Side-chain replacements in a nanobody directed at an excisionase-family protein

The surface covered by the binder had a helical part, bearing aliphatic, aromatic and polar side chains, and a part made of strands and loops, rich in lysine and arginine. It belonged to a DNA binding domain-containing protein of the excisionase family from Aurantimonadaceae, and the binder was a nanobody (VHH) of 123 residues. Binding was never measured; all structures and outcomes described here were computed.

Target sequence: MRSESVSRGALTVDEFCAWASIGRSKFYNEVNAGRLLVRKLGRKSVVTMTDAQAWLDSLPVLETREAA

Starting nanobody: DVQLVESGGGLVQPGGSLRLSCAASGFTDDIDIESWFRQAPGKEREFIGAIEIEDGKTYYADSEKGRFTISRDNSKNTLYLQMNSLRPEDTAVYYCAALGPSKDDPGGLRMYWGQGTLVTVSS

Backbone model:
């Protein structure tokens, strides 16, 4: 890969959903299950890039997790 | 902590309409997203839609497009779900939810849930 993009420190909810290729339903389900961490930046909810990558790296495939 | 209380559930005939309310109290200043979910018997909790409080922008699950409308009265800290053209498969407990500050992790957010309000759509 020859090009680099500027890495963001955090994503808004819309940016995270686009980055992760998921809809709002999946986003809220992941937060509800405790698998995705959300933080406050001022008055906005954001996902830090660290948490976004951690979520992506540990995303279960064909697995059912019990709700907390 | 944030406290959410749903109301307005009940029995309604197919084709009918119902408006649910969710009153928010407690430390609500840091909430920027509120949402509706529902859980039908034997099914997992299902996202209906959400509203961003600051700008009033709404988002809906693909499966609910067109029949349900989310709104909010910011002066009353009250979230609404207007449900039209109700069908028996809409029978569920309806929950409101909010992302708010965590008491145990002040830098993080957690989901706060109401107790739910039952909607039954039946002849």
């Amino acid at each position: 890969m020859r090009s680099e993009s500027v890495s963001r420190g955090a994503l808004t909810v819309d940016e995270f959903c686009a980055w992760a290729s998921i809809g709002r339903s999946k986003f809220y389900n992941e937060v509800n299950a405790g698998r995705l961490l959300v933080r406050k930046l001022g008055r906005k909810s954001v996902v830090t890039m660290t948490d976004a990558q951690a979520w992506l790296d540990s995303l279960p495939v064909l697995e059912t997790r019990e709700a907390a | 902590d944030v406290q959410l209380v749903e109301s307005g559930g009940g029995l309604v005939q197919p084709g009918g309409s119902l408006r649910l309310s969710c009153a928010a109290s407690g430390f609500t200043d840091d909430i920027d997203i509120e949402s509706w979910f529902r859980q039908a018997p034997g099914k997992e909790r299902e996202f209906i839609g959400a509203i961003e409080i600051e700008d009033g922008k709404t988002y809906y699950a693909d499966s609910e497009k067109g029949r349900f409308t989310i709104s909010r009265d910011n002066s009353k800290n009250t979230l609404y779900l207007q449900m039209n053209s109700l069908r028996p498969e809409d029978t569920a407990v309806y929950y409101c939810a909010a992302l708010g500050p965590s008491k145990d992790d002040p830098g993080g957010l957690r989901m706060y849930w109401g107790q739910g309000t039952l909607v039954t759509v039946s002849s």

Residues were numbered sequentially along each chain, not by an antibody scheme. A script chose the replacements, and each candidate was built on and compared with the best design so far, called the template.

The first candidate, A50->K + L99->I, was predicted to bind less strongly than the starting template. Neither design could be placed on the target with confidence, so no contacts explained the effect of these CDR2 and CDR3 replacements.

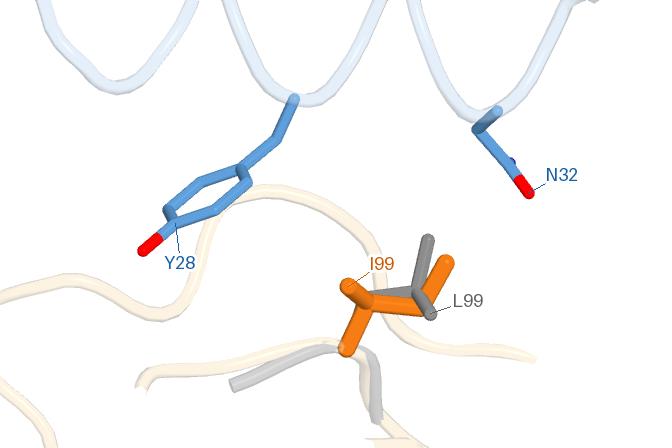
L99->I is shown near target Y28 and N32, with the old binder laid onto the new pose; in close-ups the old side chain is gray, the new one orange and target residues blue. In every panel, a dashed line is a polar contact in that particular model; some don't hold up in repeat predictions, and the text doesn't count them.

Predicted affinity after I33->H + G108->L stood above that of the template. A defined binding mode emerged, in which H33 of CDR1 lay against target V13 and hydrogen-bonded to target R24 and Y28, while L108 of CDR3 rested on target R39. Histidine offers polar ring atoms that isoleucine lacks, and leucine can cover the aliphatic stem of an arginine, so either could have helped. Both were carried forward in the new template.

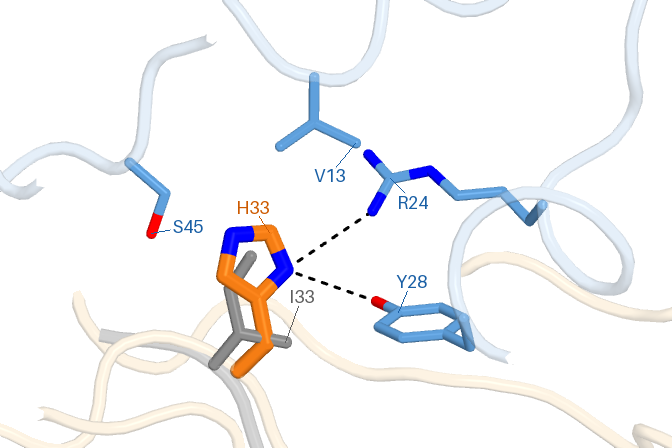
I33->H is shown with target V13, R24, Y28 and S45.

With A50->F + Y59->W, the binder was expected to hold the target less strongly. In CDR2, A50 had touched target Y28, and Y59 had lain against target D14 and R24, hydrogen-bonding to both. The candidate had no reliable placement. Phenylalanine may have crowded the target tyrosine, and tryptophan lacks the hydroxyl that probably served those bonds.

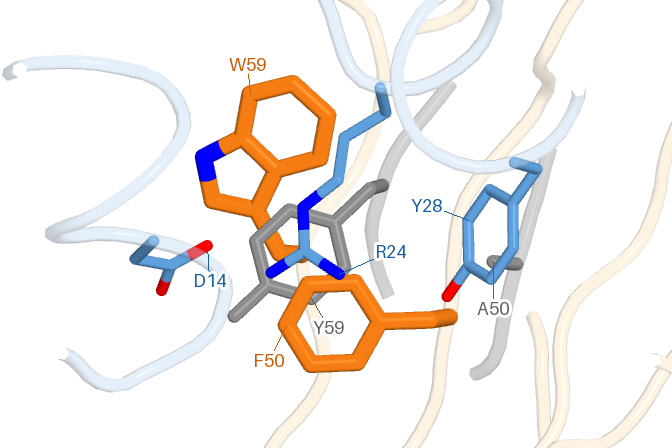
Y59->W and A50->F are shown with target D14, R24 and Y28.

When A50->R + G107->R was assessed, modelled binding was weaker than the template's. Binder A50 had sat against target Y28, while G107 had only grazed target V38, R39 and K40. The new complex was uncertain, but long cationic side chains plausibly suited neither a close fit against a ring nor an already basic strand.

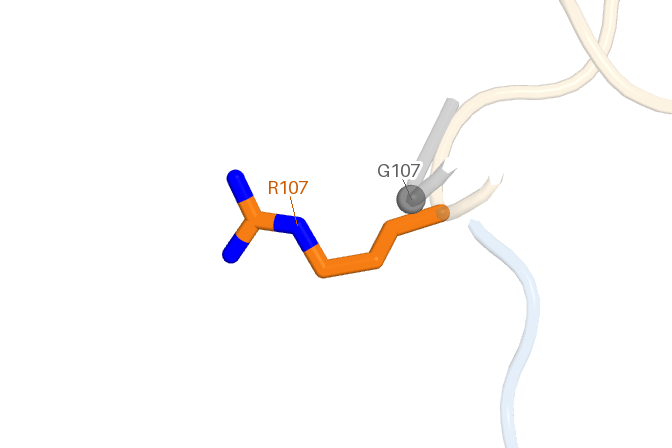
G107->R is shown, with no target residue near enough to be drawn.

Computed affinity after E52->D + E54->S was about level with that of the template, which was retained. Binder E52 had formed a salt bridge with target R24, and binder E54 another with target R43, whereas neither shorter residue kept a steady contact. The bridges may have been worth little, or their loss may have been offset by relief of the repulsion between binder E52 and target D14.

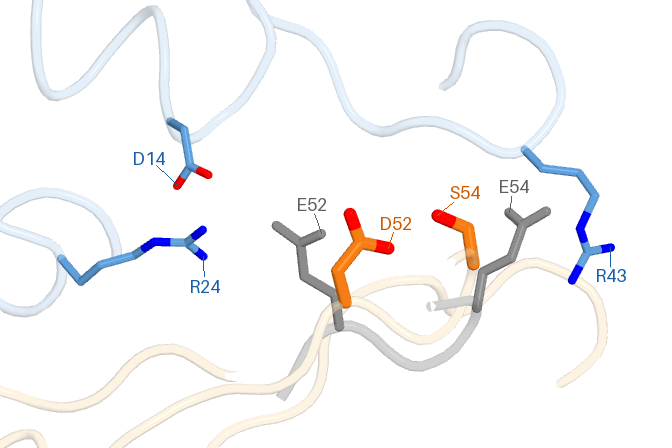
E52->D and E54->S are shown with target D14, R24 and R43.

Given A50->F + M111->T, the nanobody was predicted to bind less tightly. M111 of CDR3 had stretched across target Y28, V31 and N32, a span that a short, branched threonine would be unlikely to cover. Added bulk at binder position 50, beside target Y28, was an equally possible cause, and no dependable complex was obtained.

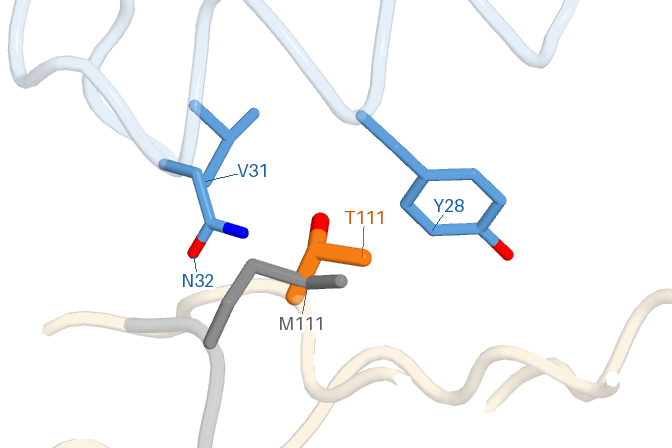
M111->T is shown with target Y28, V31 and N32.

The candidate bearing D32->E + L99->T bound far less strongly than the template in the prediction. Binder D32 had made a salt bridge with target K40 and a hydrogen bond to target S45, while binder L99 had only brushed target V31, V38 and S45. The candidate's position was unresolved. Glutamate kept the charge but perhaps misplaced it, and the leucine may have supported the CDR3 loop in a way that threonine could not.

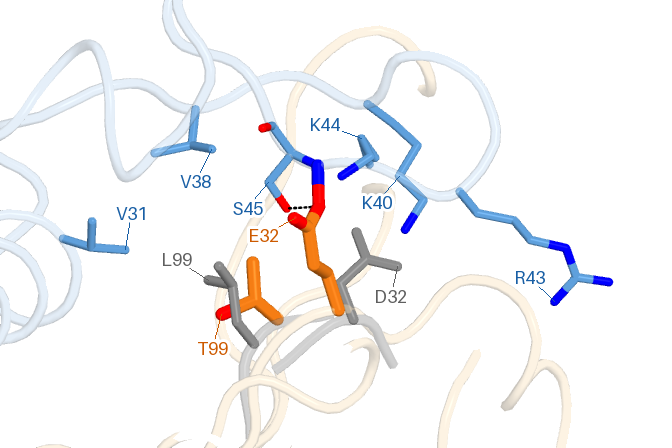
D32->E and L99->T are shown with target V31, V38, K40, R43, K44 and S45.

After L99->F + G107->K, predicted affinity fell below that of the template. Both original binder residues had met the target only lightly, and the candidate could not be placed reliably, so contacts explained little. A rigid ring may have fitted poorly at position 99, or the lysine may have been repelled by target R39 and K40.

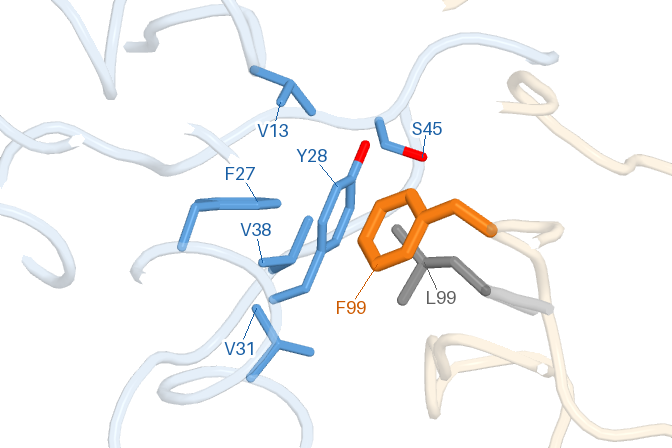
L99->F is shown with target V13, F27, Y28, V31, V38 and S45.

Altered by D32->H + A50->Y, the binder was expected to attach more weakly. Histidine removed the negative charge that had paired with target K40, and tyrosine put a large ring where alanine had met target Y28. No trustworthy arrangement remained. Every larger residue tried at binder position 50 had accompanied a decline, which suggested limited room, although none was tested alone.

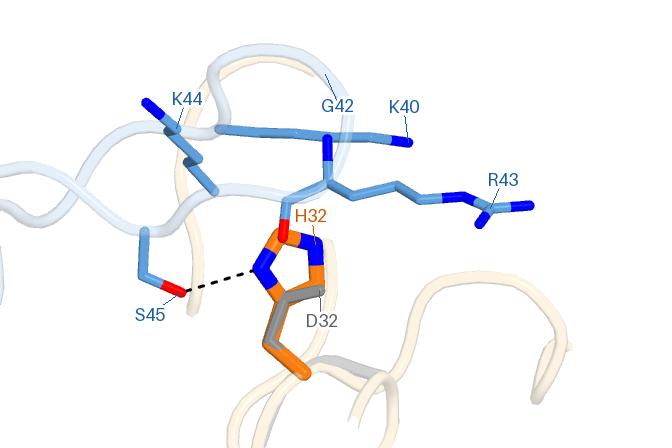
D32->H is shown with target K40, G42, R43, K44 and S45.

For D32->Y + T58->L, modelled binding was far stronger than the template's. Binder Y32 gave up the aspartate's salt bridge to target K40 and hydrogen bond to target S45. Instead it lay along target K40, R43, K44 and S45 and hydrogen-bonded to the backbone of target G42. Binder H33 gained a hydrogen bond to target S45, while binder D30 lost its contacts with target K40.

An aromatic ring can rest on the long stems of basic residues, and this broader contact probably outweighed the lost charge pair. Binder position 58 had no steady partner before or after, though an indirect contribution could not be excluded. This candidate, with both replacements, became the template.

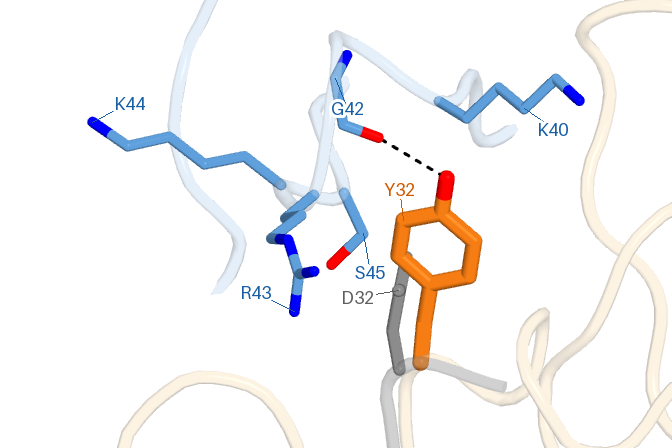
D32->Y is shown with target K40, G42, R43, K44 and S45.

Computed affinity after Y32->F + L109->I stood far below that of the template. Binder F32 still lay on target K40, R43 and K44, but lacked the bond to G42 and the contact with S45. Binder I109 kept the leucine's main-chain hydrogen bond with target V38, yet also lost touch with target S45. Target Y28 now packed against binder L99 and no longer against H33. The missing hydroxyl was a plausible cause, but its effect could not be separated from that of isoleucine's different branching.

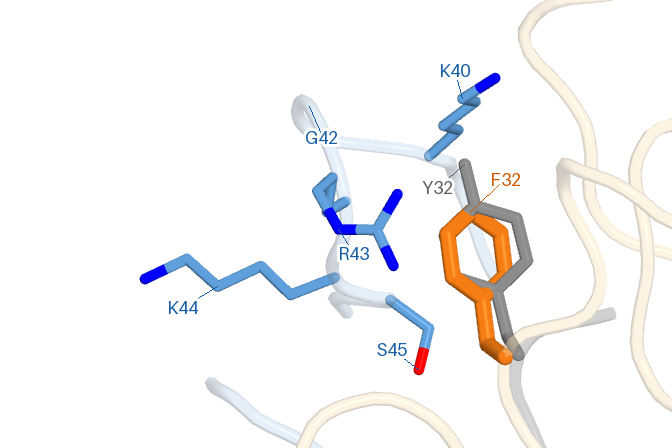
Y32->F is shown with target K40, G42, R43, K44 and S45.

With G107->W + M111->V, the nanobody was predicted to bind less strongly. Binder W107 preserved the main-chain hydrogen bond that glycine made with target K40 in this template, while V111 reached target V31 and N32 but no longer Y28. Binder H33 lost its contact with target V13 and its hydrogen bonds to target R24 and Y28. New contacts, from binder F37 to target N32 and from binder E52 and Y59 to target Y28, apparently did not compensate.

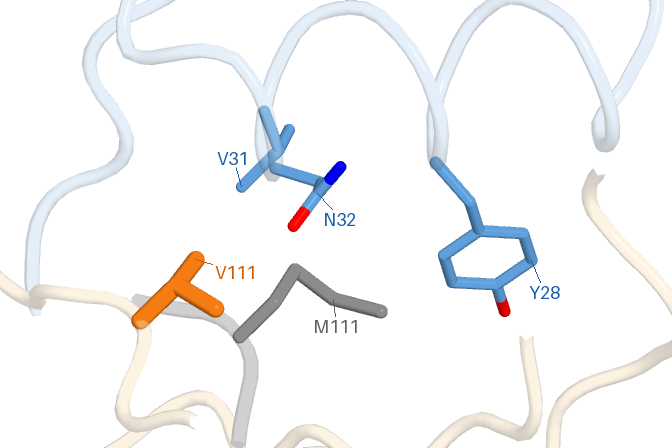
M111->V is shown with target Y28, V31 and N32.

Assessment of L109->T + R110->K gave far weaker predicted binding than the template's. Binder L109 had paired its backbone with target V38 and nestled against V38, R39, K40 and S45, whereas binder R110 had scarcely reached target V31. The candidate had no well-defined binding mode. Loss of the leucine's hydrophobic bulk seemed the likelier cause, since lysine conserved the neighbouring charge.

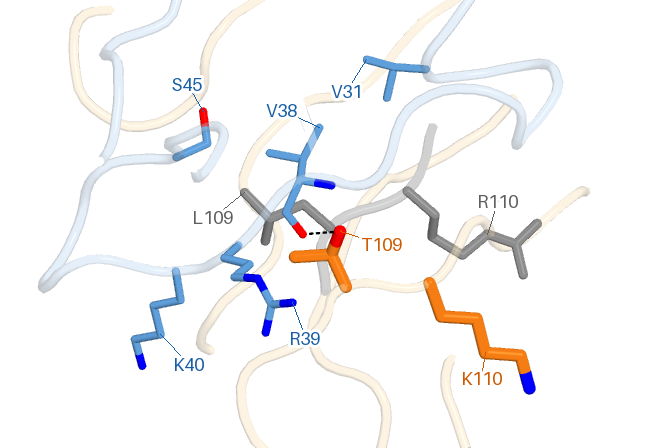
L109->T and R110->K are shown with target V31, V38, R39, K40 and S45.

Expected affinity after L99->T + R110->F lay far below that of the template. Both binder residues had made only marginal contact and the new complex was uncertain, so the interface did not explain the drop. Both candidates containing T99 had fared much worse, consistent with a role for leucine in shaping CDR3.

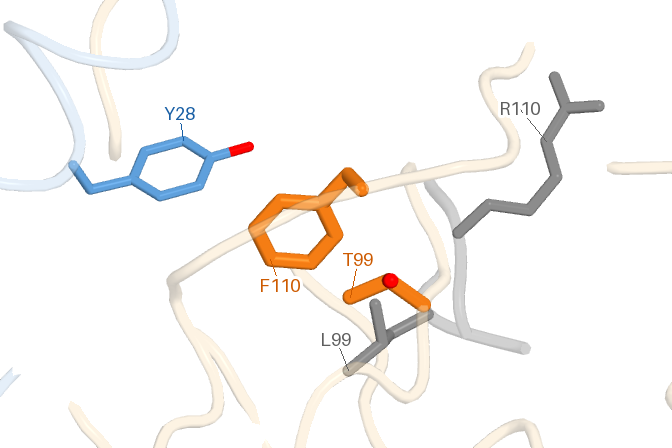
L99->T and R110->F are shown with target Y28, the old binder being laid onto the new pose.

Once changed by H33->F + K57->H, the binder was modelled as binding far less strongly. Binder F33 still touched target V13, but lost the histidine's packing against target Y28 and its hydrogen bonds to target R24, Y28 and S45. The salt bridge from binder K57 to target D14 disappeared, and binder E52 parted from both target R24 and the like-charged D14. The decline probably reflected the loss of this polar network, to which either replacement could have contributed.

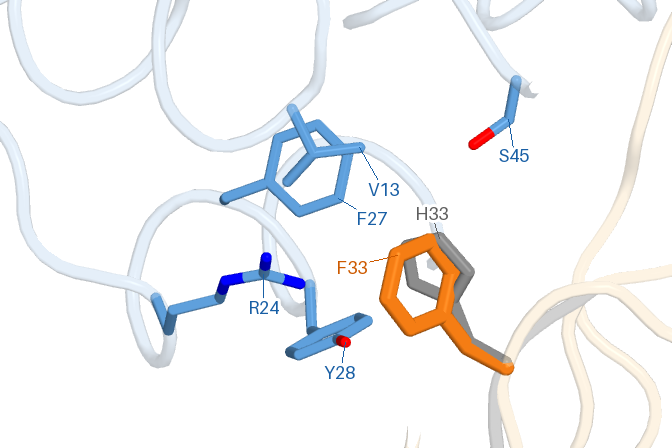
H33->F is shown with target V13, R24, F27, Y28 and S45.

The Y32->T + G107->Q candidate was predicted to bind less strongly than the template. Binder T32 touched target K40 and hydrogen-bonded to target S45, but gave up the tyrosine's contacts with G42, R43 and K44. Binder Q107 kept the main-chain bond with target K40, and binder D30 again rested against that lysine. Threonine was probably too short to cover the target loop.

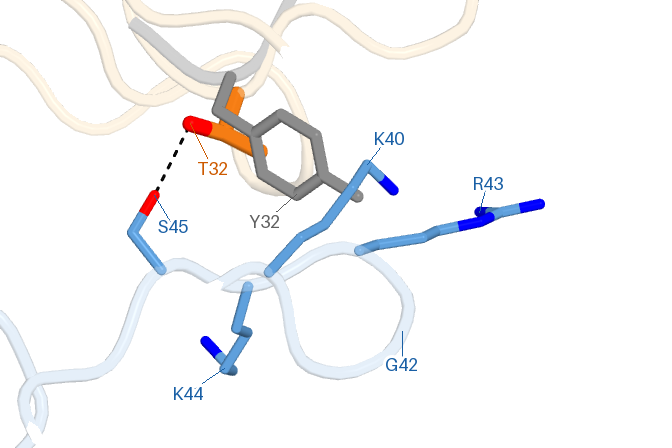
Y32->T is shown with target K40, G42, R43, K44 and S45.

The best design overall carried D32->Y + I33->H + T58->L + G108->L. Its interface was modelled with confidence, and its predicted binding was far stronger than that of the starting nanobody.

Final sequence: DVQLVESGGGLVQPGGSLRLSCAASGFTDDIYHESWFRQAPGKEREFIGAIEIEDGKLYYADSEKGRFTISRDNSKNTLYLQMNSLRPEDTAVYYCAALGPSKDDPGLLRMYWGQGTLVTVSS

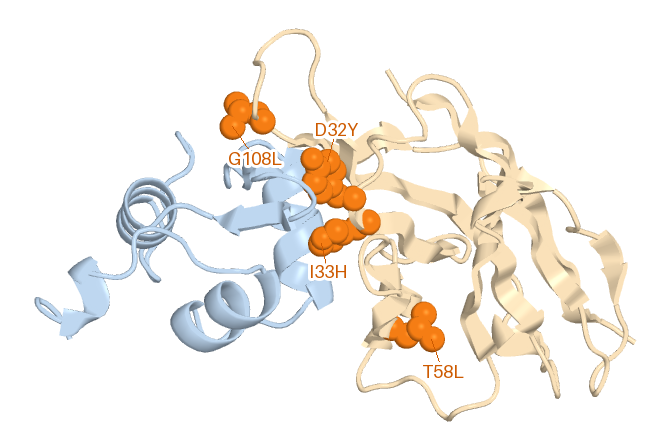
The whole final complex is shown with the target in pale blue, the binder in pale orange and the side chains that differ from the start as orange spheres.

On the target's basic strands and loop, the predictions favored packing and backbone hydrogen bonds. This meant a tyrosine at binder position 32 that reached target G42, leucines at 108 and 109 covering target L37 to K40, and main-chain pairing from binder positions 107 and 109. On the helices they favored a hydrogen-bonding ring at binder position 33, a small residue at 50 and a long, flexible hydrophobic one at 111, all around target Y28. Binder K57 and Y59 supplied polar partners for target D14, while framework F37 and F47 met target Y28 and framework W113 met target N32.

The predictions disfavored candidates with bulk at binder position 50, positive charge at 107, phenylalanine at 32 or 33, shorter side chains at 109 or 111, or any of the substitutes tried for L99. They tolerated the joint loss of the salt bridges from binder E52 and E54. Because replacements always came in pairs, each preference at a single position remained an inference.